Mutating an antibody against a uL30-like ribosomal protein

The binder, an antibody Fv, covers a surface made mostly of loop, rich in glycine, lysine and arginine, with a helix alongside. This surface belongs to the target, a large ribosomal subunit protein uL30-like ferredoxin-like fold domain-containing protein.

Target sequence: MSKIAVIRIKGPLQTTAPVKNTMAMLNLNKKFNCVVVEDTPAYKGMLKKVEHLVAWGEVTDETVKMLEKRKKGKYFALNPPKGGFERKGTKMPFKLRGAYGYRKEKINDLIKRML

Starting design: VH: EVQLVESGGGLVQPGGSLRLSCAASGFTFSEFYMNWVRQAPGKGLEWVGEIEPRFMLHTTHYAESVKGRFTISRDDSKNSLYLQMNSLKTEDTAVYYCARLAVNEGSDDDSDLNTSPWGQGTTVTVSS VL: DIVMTQTPLSLSVTPGQPASISCKSSQSLDEADGKFALNWVLQKPGQSPQRLIYEVSKRASGVPDRFSGSGSGTDFTLKISRVEAEDVGVYYCMQSLVIPTFGQGTKLEIK

The two are predicted to dock like this:
Amino acid sequence: MSKIAVIRIKGPLQTTAPVKNTMAMLNLNKKFNCVVVEDTPAYKGMLKKVEHLVAWGEVTDETVKMLEKRKKGKYFALNPPKGGFERKGTKMPFKLRGAYGYRKEKINDLIKRML
Amino acid sequence: EVQLVESGGGLVQPGGSLRLSCAASGFTFSEFYMNWVRQAPGKGLEWVGEIEPRFMLHTTHYAESVKGRFTISRDDSKNSLYLQMNSLKTEDTAVYYCARLAVNEGSDDDSDLNTSPWGQGTTVTVSS
Amino acid sequence: DIVMTQTPLSLSVTPGQPASISCKSSQSLDEADGKFALNWVLQKPGQSPQRLIYEVSKRASGVPDRFSGSGSGTDFTLKISRVEAEDVGVYYCMQSLVIPTFGQGTKLEIK
């Protein structure tokens, strides 16, 4: 079963109750918190609901080993990324040179800048 | 401490070429946009071009006045920025600076921008 | 390209008096998180440029508190509450929202 990493990239702002509940179920209660989950349809469904608040993608075992230094129980507490996010920032999805949403294996590079 | 040091300036004839270097230290060079800025004698600051960080695949952008003649590159393993200048014109005469001008959203702005260094500059003179 | 327009282009000030420099951008400098990508750079005589202000109003390390920045959208201002002899030089506004561009510069002199 492949693993995905999910990073909260926006702080708490006014959002809908379903979004707040989904972030809580993912253990993503603070900005720059990260979790590693199994790649399942259930988790992908949850990620779709919160796509605009997170960056996520397929994580390698080596990156997961690096994350252990940041572990806080059920999540990893990451630092702000060195160099920040992609040029278009958190308003735009990754495919449009922004920060949010699915970034495939590029999630590993982002994690390494946040350790 | 964050430092940028330019080298490679000199006197060159129109149509000639010159390569400038910038040595960086004191920060994680590979994660930042790097810029070349020039200043002609008695004139203001003019942006020349930029090269994006490794995570943006080192994409480059240039001012229209230098496009096609200048090439920016970087070697992240050596913390070095380069400017290759070809087909030089007299209007390219300037002091050339390397600079870290900005950080993107999500960075630690107070850590990264409170000391945004400029190098000391290197002089390029293009004259017959 | 985003055009940055400064006024005035030259300013002569009696020591101890205030000074104000305006910078206008051709487009809004609004970033995603409600911040504006407007910077001020000072070039003292015979020296390299140095960052003075970032994010409209934040002073770089070592910048005295007599320097203050303000503004939003397309209109920005740098103020010096009491000009000192060491403040002479050329002040540039610079936007860093996209490809960086500079204003024309404002030369500050002491009367």

All structures and binding outcomes here are predictions, with no measurements behind them. Residues are numbered sequentially along each chain, not by an antibody scheme. Each trial is compared with the parent, the best design so far.

1. Heavy-chain Asn104 rests against target Gly84 and Phe85 and hydrogen-bonds to the Phe85 backbone. Does Asn104Ala hurt binding? Prediction: Yes, it hurts. The variant has no reliable modelled structure, but alanine's side chain cannot form that hydrogen bond, which may explain the loss.

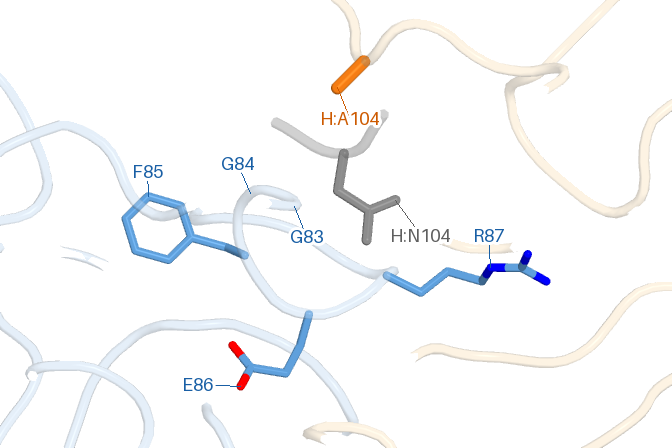
Heavy-chain Asn104Ala overlaid on the parent's pose near target Gly83 to Arg87, with the old side chain gray, the new one orange and target residues blue. Throughout, dashed lines are the polar contacts of just the one model drawn; the description keeps to bonds found in a majority of the models.

2. Heavy-chain Phe55 lies against target Phe85, Glu86 and the helix residue Arg113. Does Phe55Ser weaken or strengthen the grip? Prediction: It weakens it. The new contacts are uncertain, though serine is probably too small and polar to replace the ring.

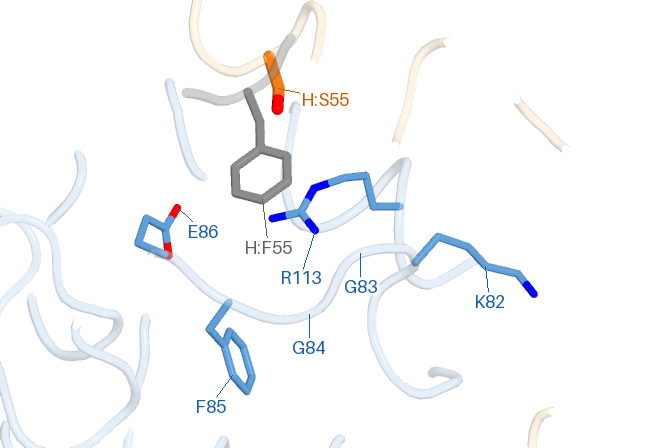
Heavy-chain Phe55Ser on the parent's pose, near target Phe85, Glu86 and Arg113.

3. Good or bad for binding: heavy-chain Phe55Tyr, which adds a hydroxyl to the ring touching target Phe85, Glu86 and Arg113? Prediction: Bad. No dependable pose emerges. The hydroxyl may crowd the site or be costly to bury, so an aromatic ring alone seems insufficient.

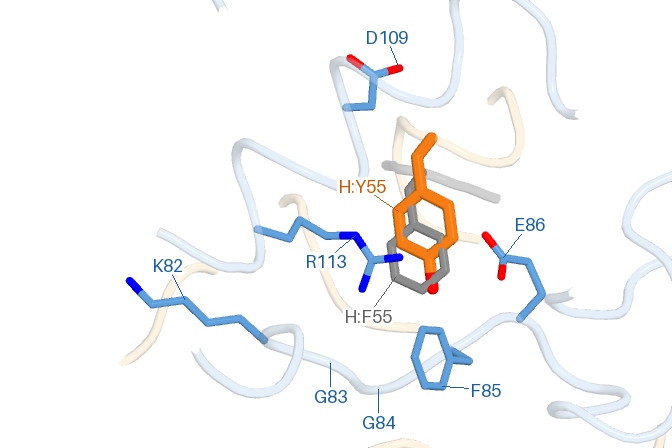
Heavy-chain Phe55Tyr with target Phe85, Glu86, Asp109 and Arg113.

4. Heavy-chain Glu52 forms a salt bridge with target Arg97. Would you expect Glu52Asp to loosen the hold? Prediction: Yes, it loosens. The geometry is unresolved, but aspartate carries the same charge on a shorter side chain, suggesting that reach matters.

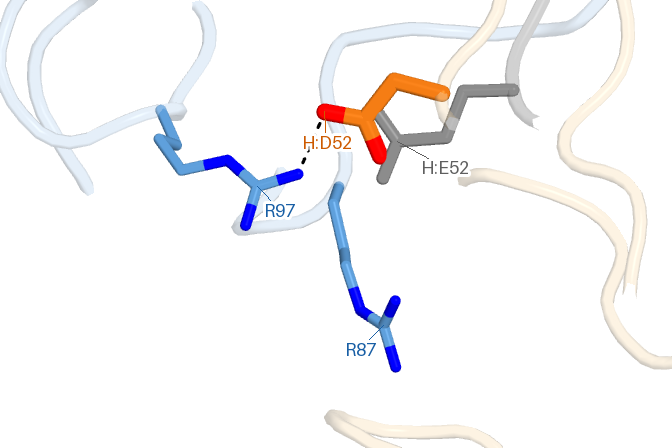
Heavy-chain Glu52Asp with target Arg87 and Arg97.

5. Heavy-chain Asp112, in CDR-H3, has no steady contact with the target. Any binding penalty from Asp112Glu? Prediction: None; it is a bonus, and this variant becomes the parent. Glu112 meets target Lys82 and hydrogen-bonds to the Gly83 backbone, plausibly thanks to its extra length. Elsewhere, heavy-chain Val103 and Asn104 engage target Gly83, and heavy-chain Glu52 adds a salt bridge to target Arg87.

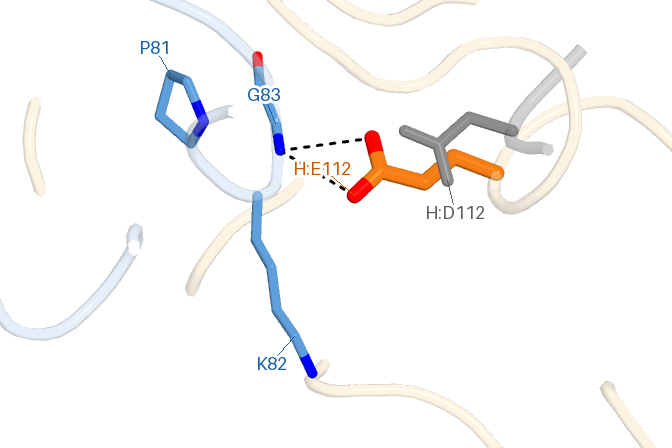
Heavy-chain Asp112Glu with target Pro81, Lys82 and Gly83.

6. Heavy-chain Tyr33 leans on target Arg87. Assume Tyr33Asp is introduced: does binding drop? Prediction: Yes, sharply, so the parent stays. The variant cannot be placed reliably. Perhaps the added charge fails to repay the lost ring packing in this setting.

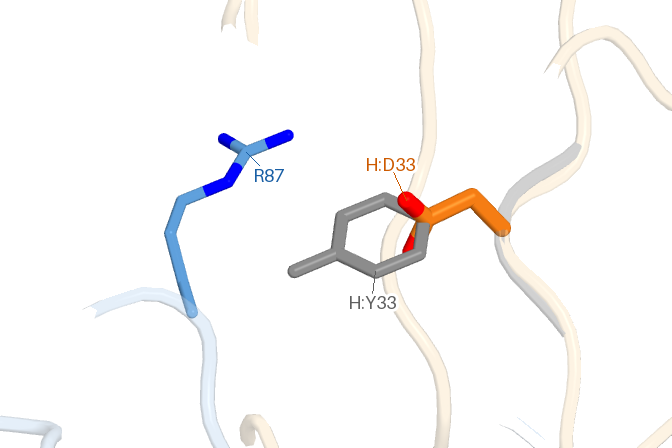
Heavy-chain Tyr33Asp on the parent's pose, beside target Arg87.

7. Heavy-chain Ala102 and light-chain Val98 and Ile99 make no lasting target contact. Does heavy-chain Ala102Lys + light-chain Val98Glu + light-chain Ile99Thr hurt binding? Prediction: No, it helps, and all three carry forward. Glu98 and Thr99 only graze target Arg87, while Lys102 puts a like charge near it. Heavy-chain Met56 gains packing against that arginine as heavy-chain Tyr33 loses it, and heavy-chain Val103 and light-chain Ala32 also lose packing. Glu98 may offer favorable charge, but the contacts do not clearly explain the gain, and no single mutation can take credit.

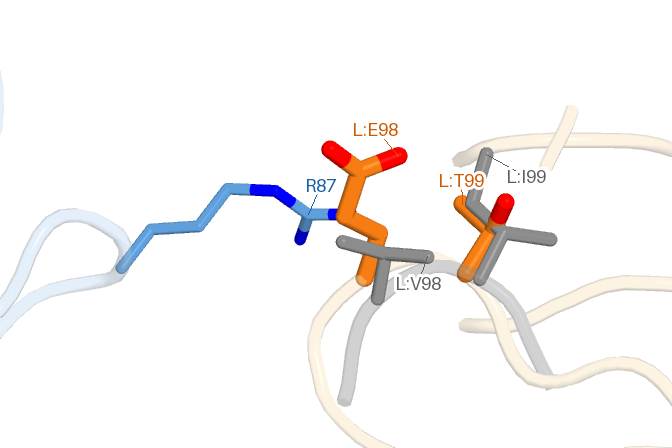
Light-chain Val98Glu + Ile99Thr with target Arg87.

8. Heavy-chain Glu52 now pairs with both target Arg87 and Arg97. Does Glu52Ala weaken or strengthen the grip? Prediction: It weakens it. Alanine makes no stable contact. Other interactions shift, including a new salt bridge from heavy-chain Glu31 to target Arg113, but apparently cannot replace the lost charge pairing.

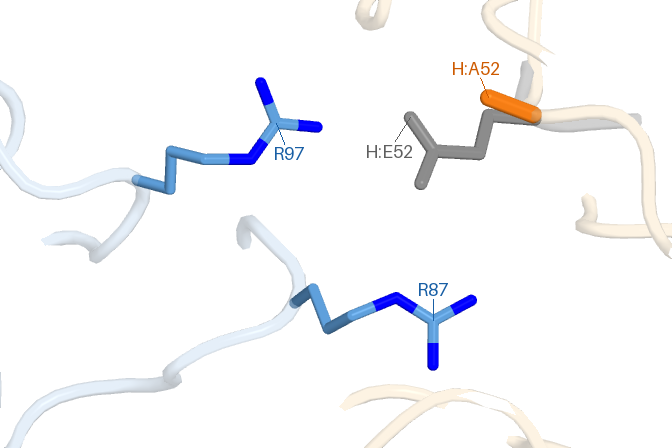
Heavy-chain Glu52Ala with target Arg87 and Arg97.

9. Heavy-chain Glu105 bonds backbone to backbone with target Phe85 and sits against target Thr90, hydrogen-bonding to its backbone and side chain. Good or bad for binding: Glu105Ser? Prediction: Very bad. There is no trustworthy pose, but serine is probably too short to maintain the bonds to Thr90.

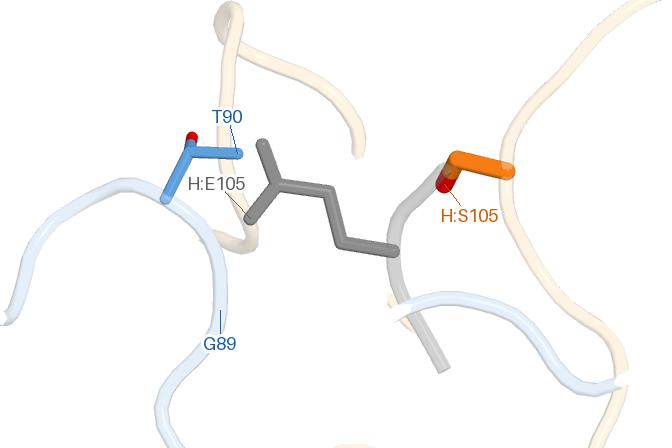
Heavy-chain Glu105Ser on the parent's pose, near target Gly89 and Thr90.

10. Heavy-chain Glu31 contacts target Lys82 and Arg113, heavy-chain Glu105 holds target Phe85 and Thr90, and light-chain Glu98 brushes target Arg87. Would you expect heavy-chain Glu31Met + heavy-chain Glu105Ser + light-chain Glu98Trp to loosen the hold? Prediction: Yes, greatly. The new arrangement is uncertain. Glu105Ser could account for the loss by itself, so the other mutations cannot be judged.

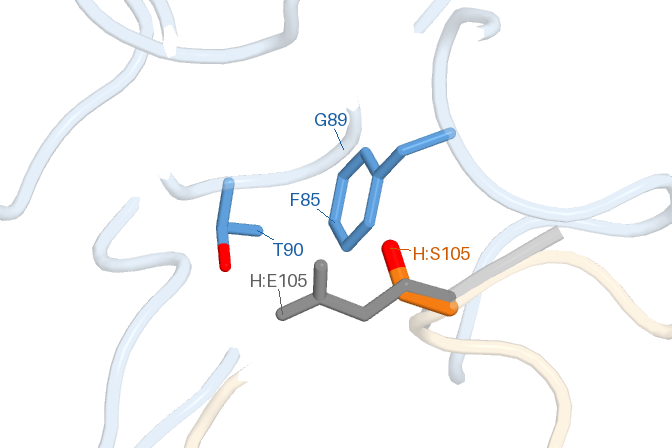
Heavy-chain Glu105Ser with target Phe85, Gly89 and Thr90.

11. Light-chain Asp30 hydrogen-bonds through its backbone to target Lys91, which light-chain Ala32 skims, while heavy-chain Glu105 bonds to target Phe85 and Thr90. Any penalty from heavy-chain Glu105Ser + light-chain Asp30Glu + light-chain Ala32Gly? Prediction: Yes, a large one. Both light-chain positions keep their contacts, but Ser105 only brushes target Phe85, Gly89 and Thr90. Its missing hydrogen bonds likely outweigh gains elsewhere, such as light-chain Asp33 meeting target Lys10.

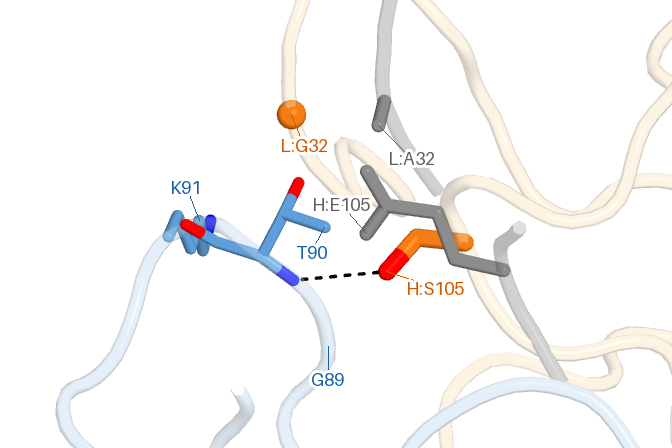
Heavy-chain Glu105Ser + light-chain Ala32Gly with target Gly89, Thr90 and Lys91.

12. In the current parent, heavy-chain Tyr33 hydrogen-bonds to target Arg87. Assume Tyr33Asp is introduced here: does binding drop? Prediction: No, it rises, making this the new parent. Asp33 forms a salt bridge with Arg87, heavy-chain Glu52 settles against the same arginine, and heavy-chain Met56 shifts to target Arg97. Only the mutations of trial 7 separate this variant from that of trial 6. With the ring's packing already gone, trading a hydrogen bond for a salt bridge may now pay.

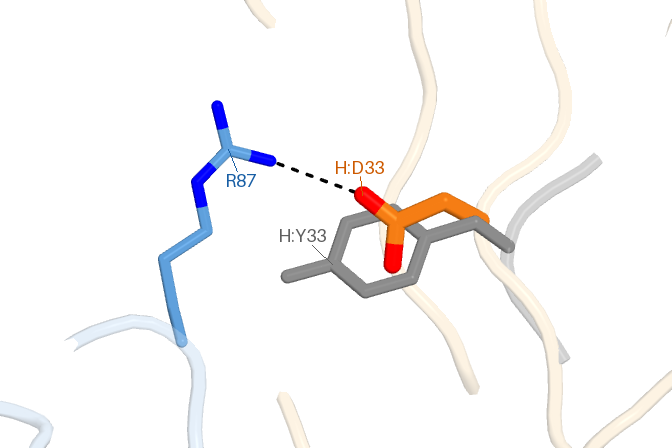
Heavy-chain Tyr33Asp with target Arg87.

13. Heavy-chain Glu52 bridges target Arg87 and Arg97, heavy-chain Phe55 presses on target Phe85, Glu86 and Arg113, and heavy-chain Ser107 grazes target Pro80, Pro81, Gly83 and Gly84. Does Glu52Trp + Phe55Gln + Ser107His hurt binding? Prediction: Yes, severely. No convincing pose results. Removing both the acid and the phenyl ring is a likely cause, given earlier trials, while the effect of His107 is unknown.

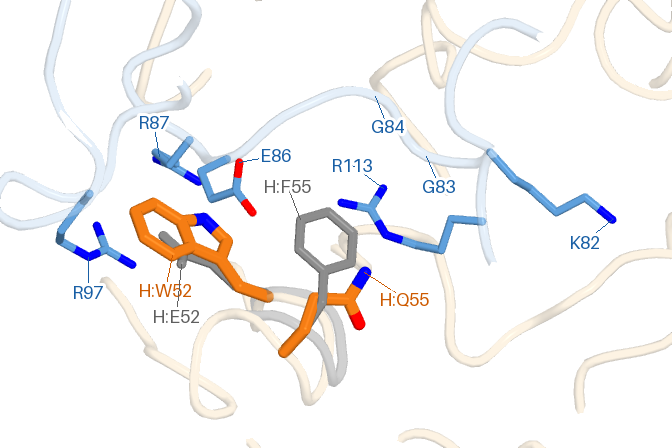
Heavy-chain Glu52Trp + Phe55Gln on the parent's pose, near target Glu86, Arg87, Arg97 and Arg113.

14. Heavy-chain Glu31 touches target Lys82 and Arg113, while heavy-chain Asn104 and Glu105 together engage target Gly84, Phe85, Gly89 and Thr90. Does Glu31Phe + Asn104Tyr + Glu105Ser weaken or strengthen the grip? Prediction: It weakens it greatly. Contacts cannot be assigned with confidence. Glu105Ser is again a sufficient suspect, leaving the share of the two new rings unclear.

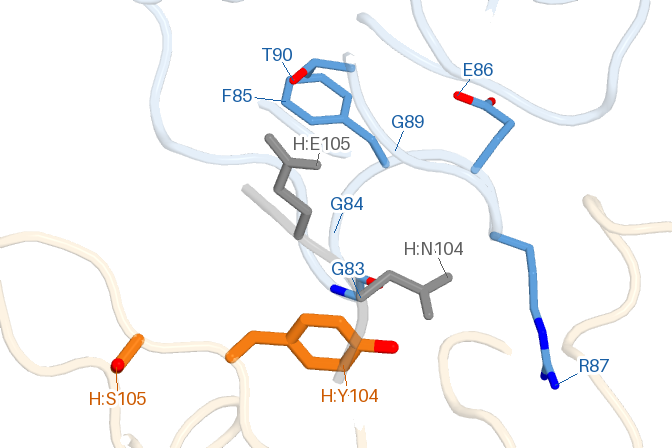
Heavy-chain Asn104Tyr + Glu105Ser on the parent's pose, near target Gly84, Phe85, Gly89 and Thr90.

The best design is that of trial 12, predicted to bind far better than the start. It carries heavy-chain Tyr33Asp + Ala102Lys + Asp112Glu and light-chain Val98Glu + Ile99Thr.

Final design: VH: EVQLVESGGGLVQPGGSLRLSCAASGFTFSEFDMNWVRQAPGKGLEWVGEIEPRFMLHTTHYAESVKGRFTISRDDSKNSLYLQMNSLKTEDTAVYYCARLKVNEGSDDDSELNTSPWGQGTTVTVSS VL: DIVMTQTPLSLSVTPGQPASISCKSSQSLDEADGKFALNWVLQKPGQSPQRLIYEVSKRASGVPDRFSGSGSGTDFTLKISRVEAEDVGVYYCMQSLETPTFGQGTKLEIK

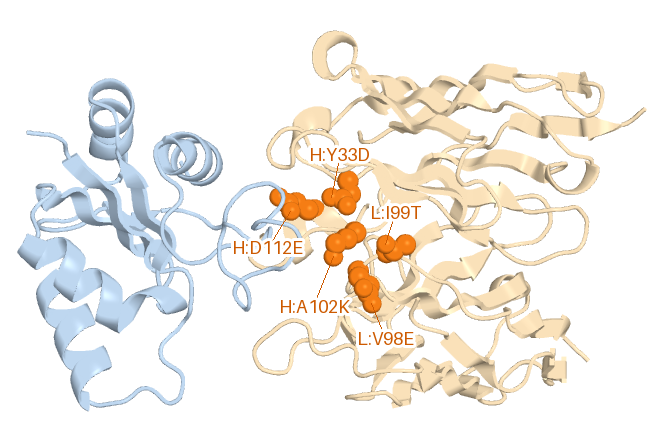
The final complex, with the target pale blue, the binder pale orange and side chains that differ from the start as orange spheres.

The predictions favor acidic side chains around the target's loop arginines: heavy-chain Asp33, Glu50 and Glu52 pair with target Arg87, and Glu52 also reaches target Arg97. Along the loop, they favor hydrogen bonds from heavy-chain Asn104 to target Phe85 and from heavy-chain Glu105 to target Phe85 and Thr90, with heavy-chain Phe55 supplying a nonpolar ring. Glutamate is preferred to aspartate at heavy-chain position 112, although its contacts are not evident in the final model.

They argue against shortening heavy-chain Glu52, Asn104 or especially Glu105, and against making heavy-chain Phe55 smaller or more polar. Heavy-chain Asp33 is favored only alongside the mutations of trial 7, so avoid assuming that a mutation's effect transfers from one parent to another.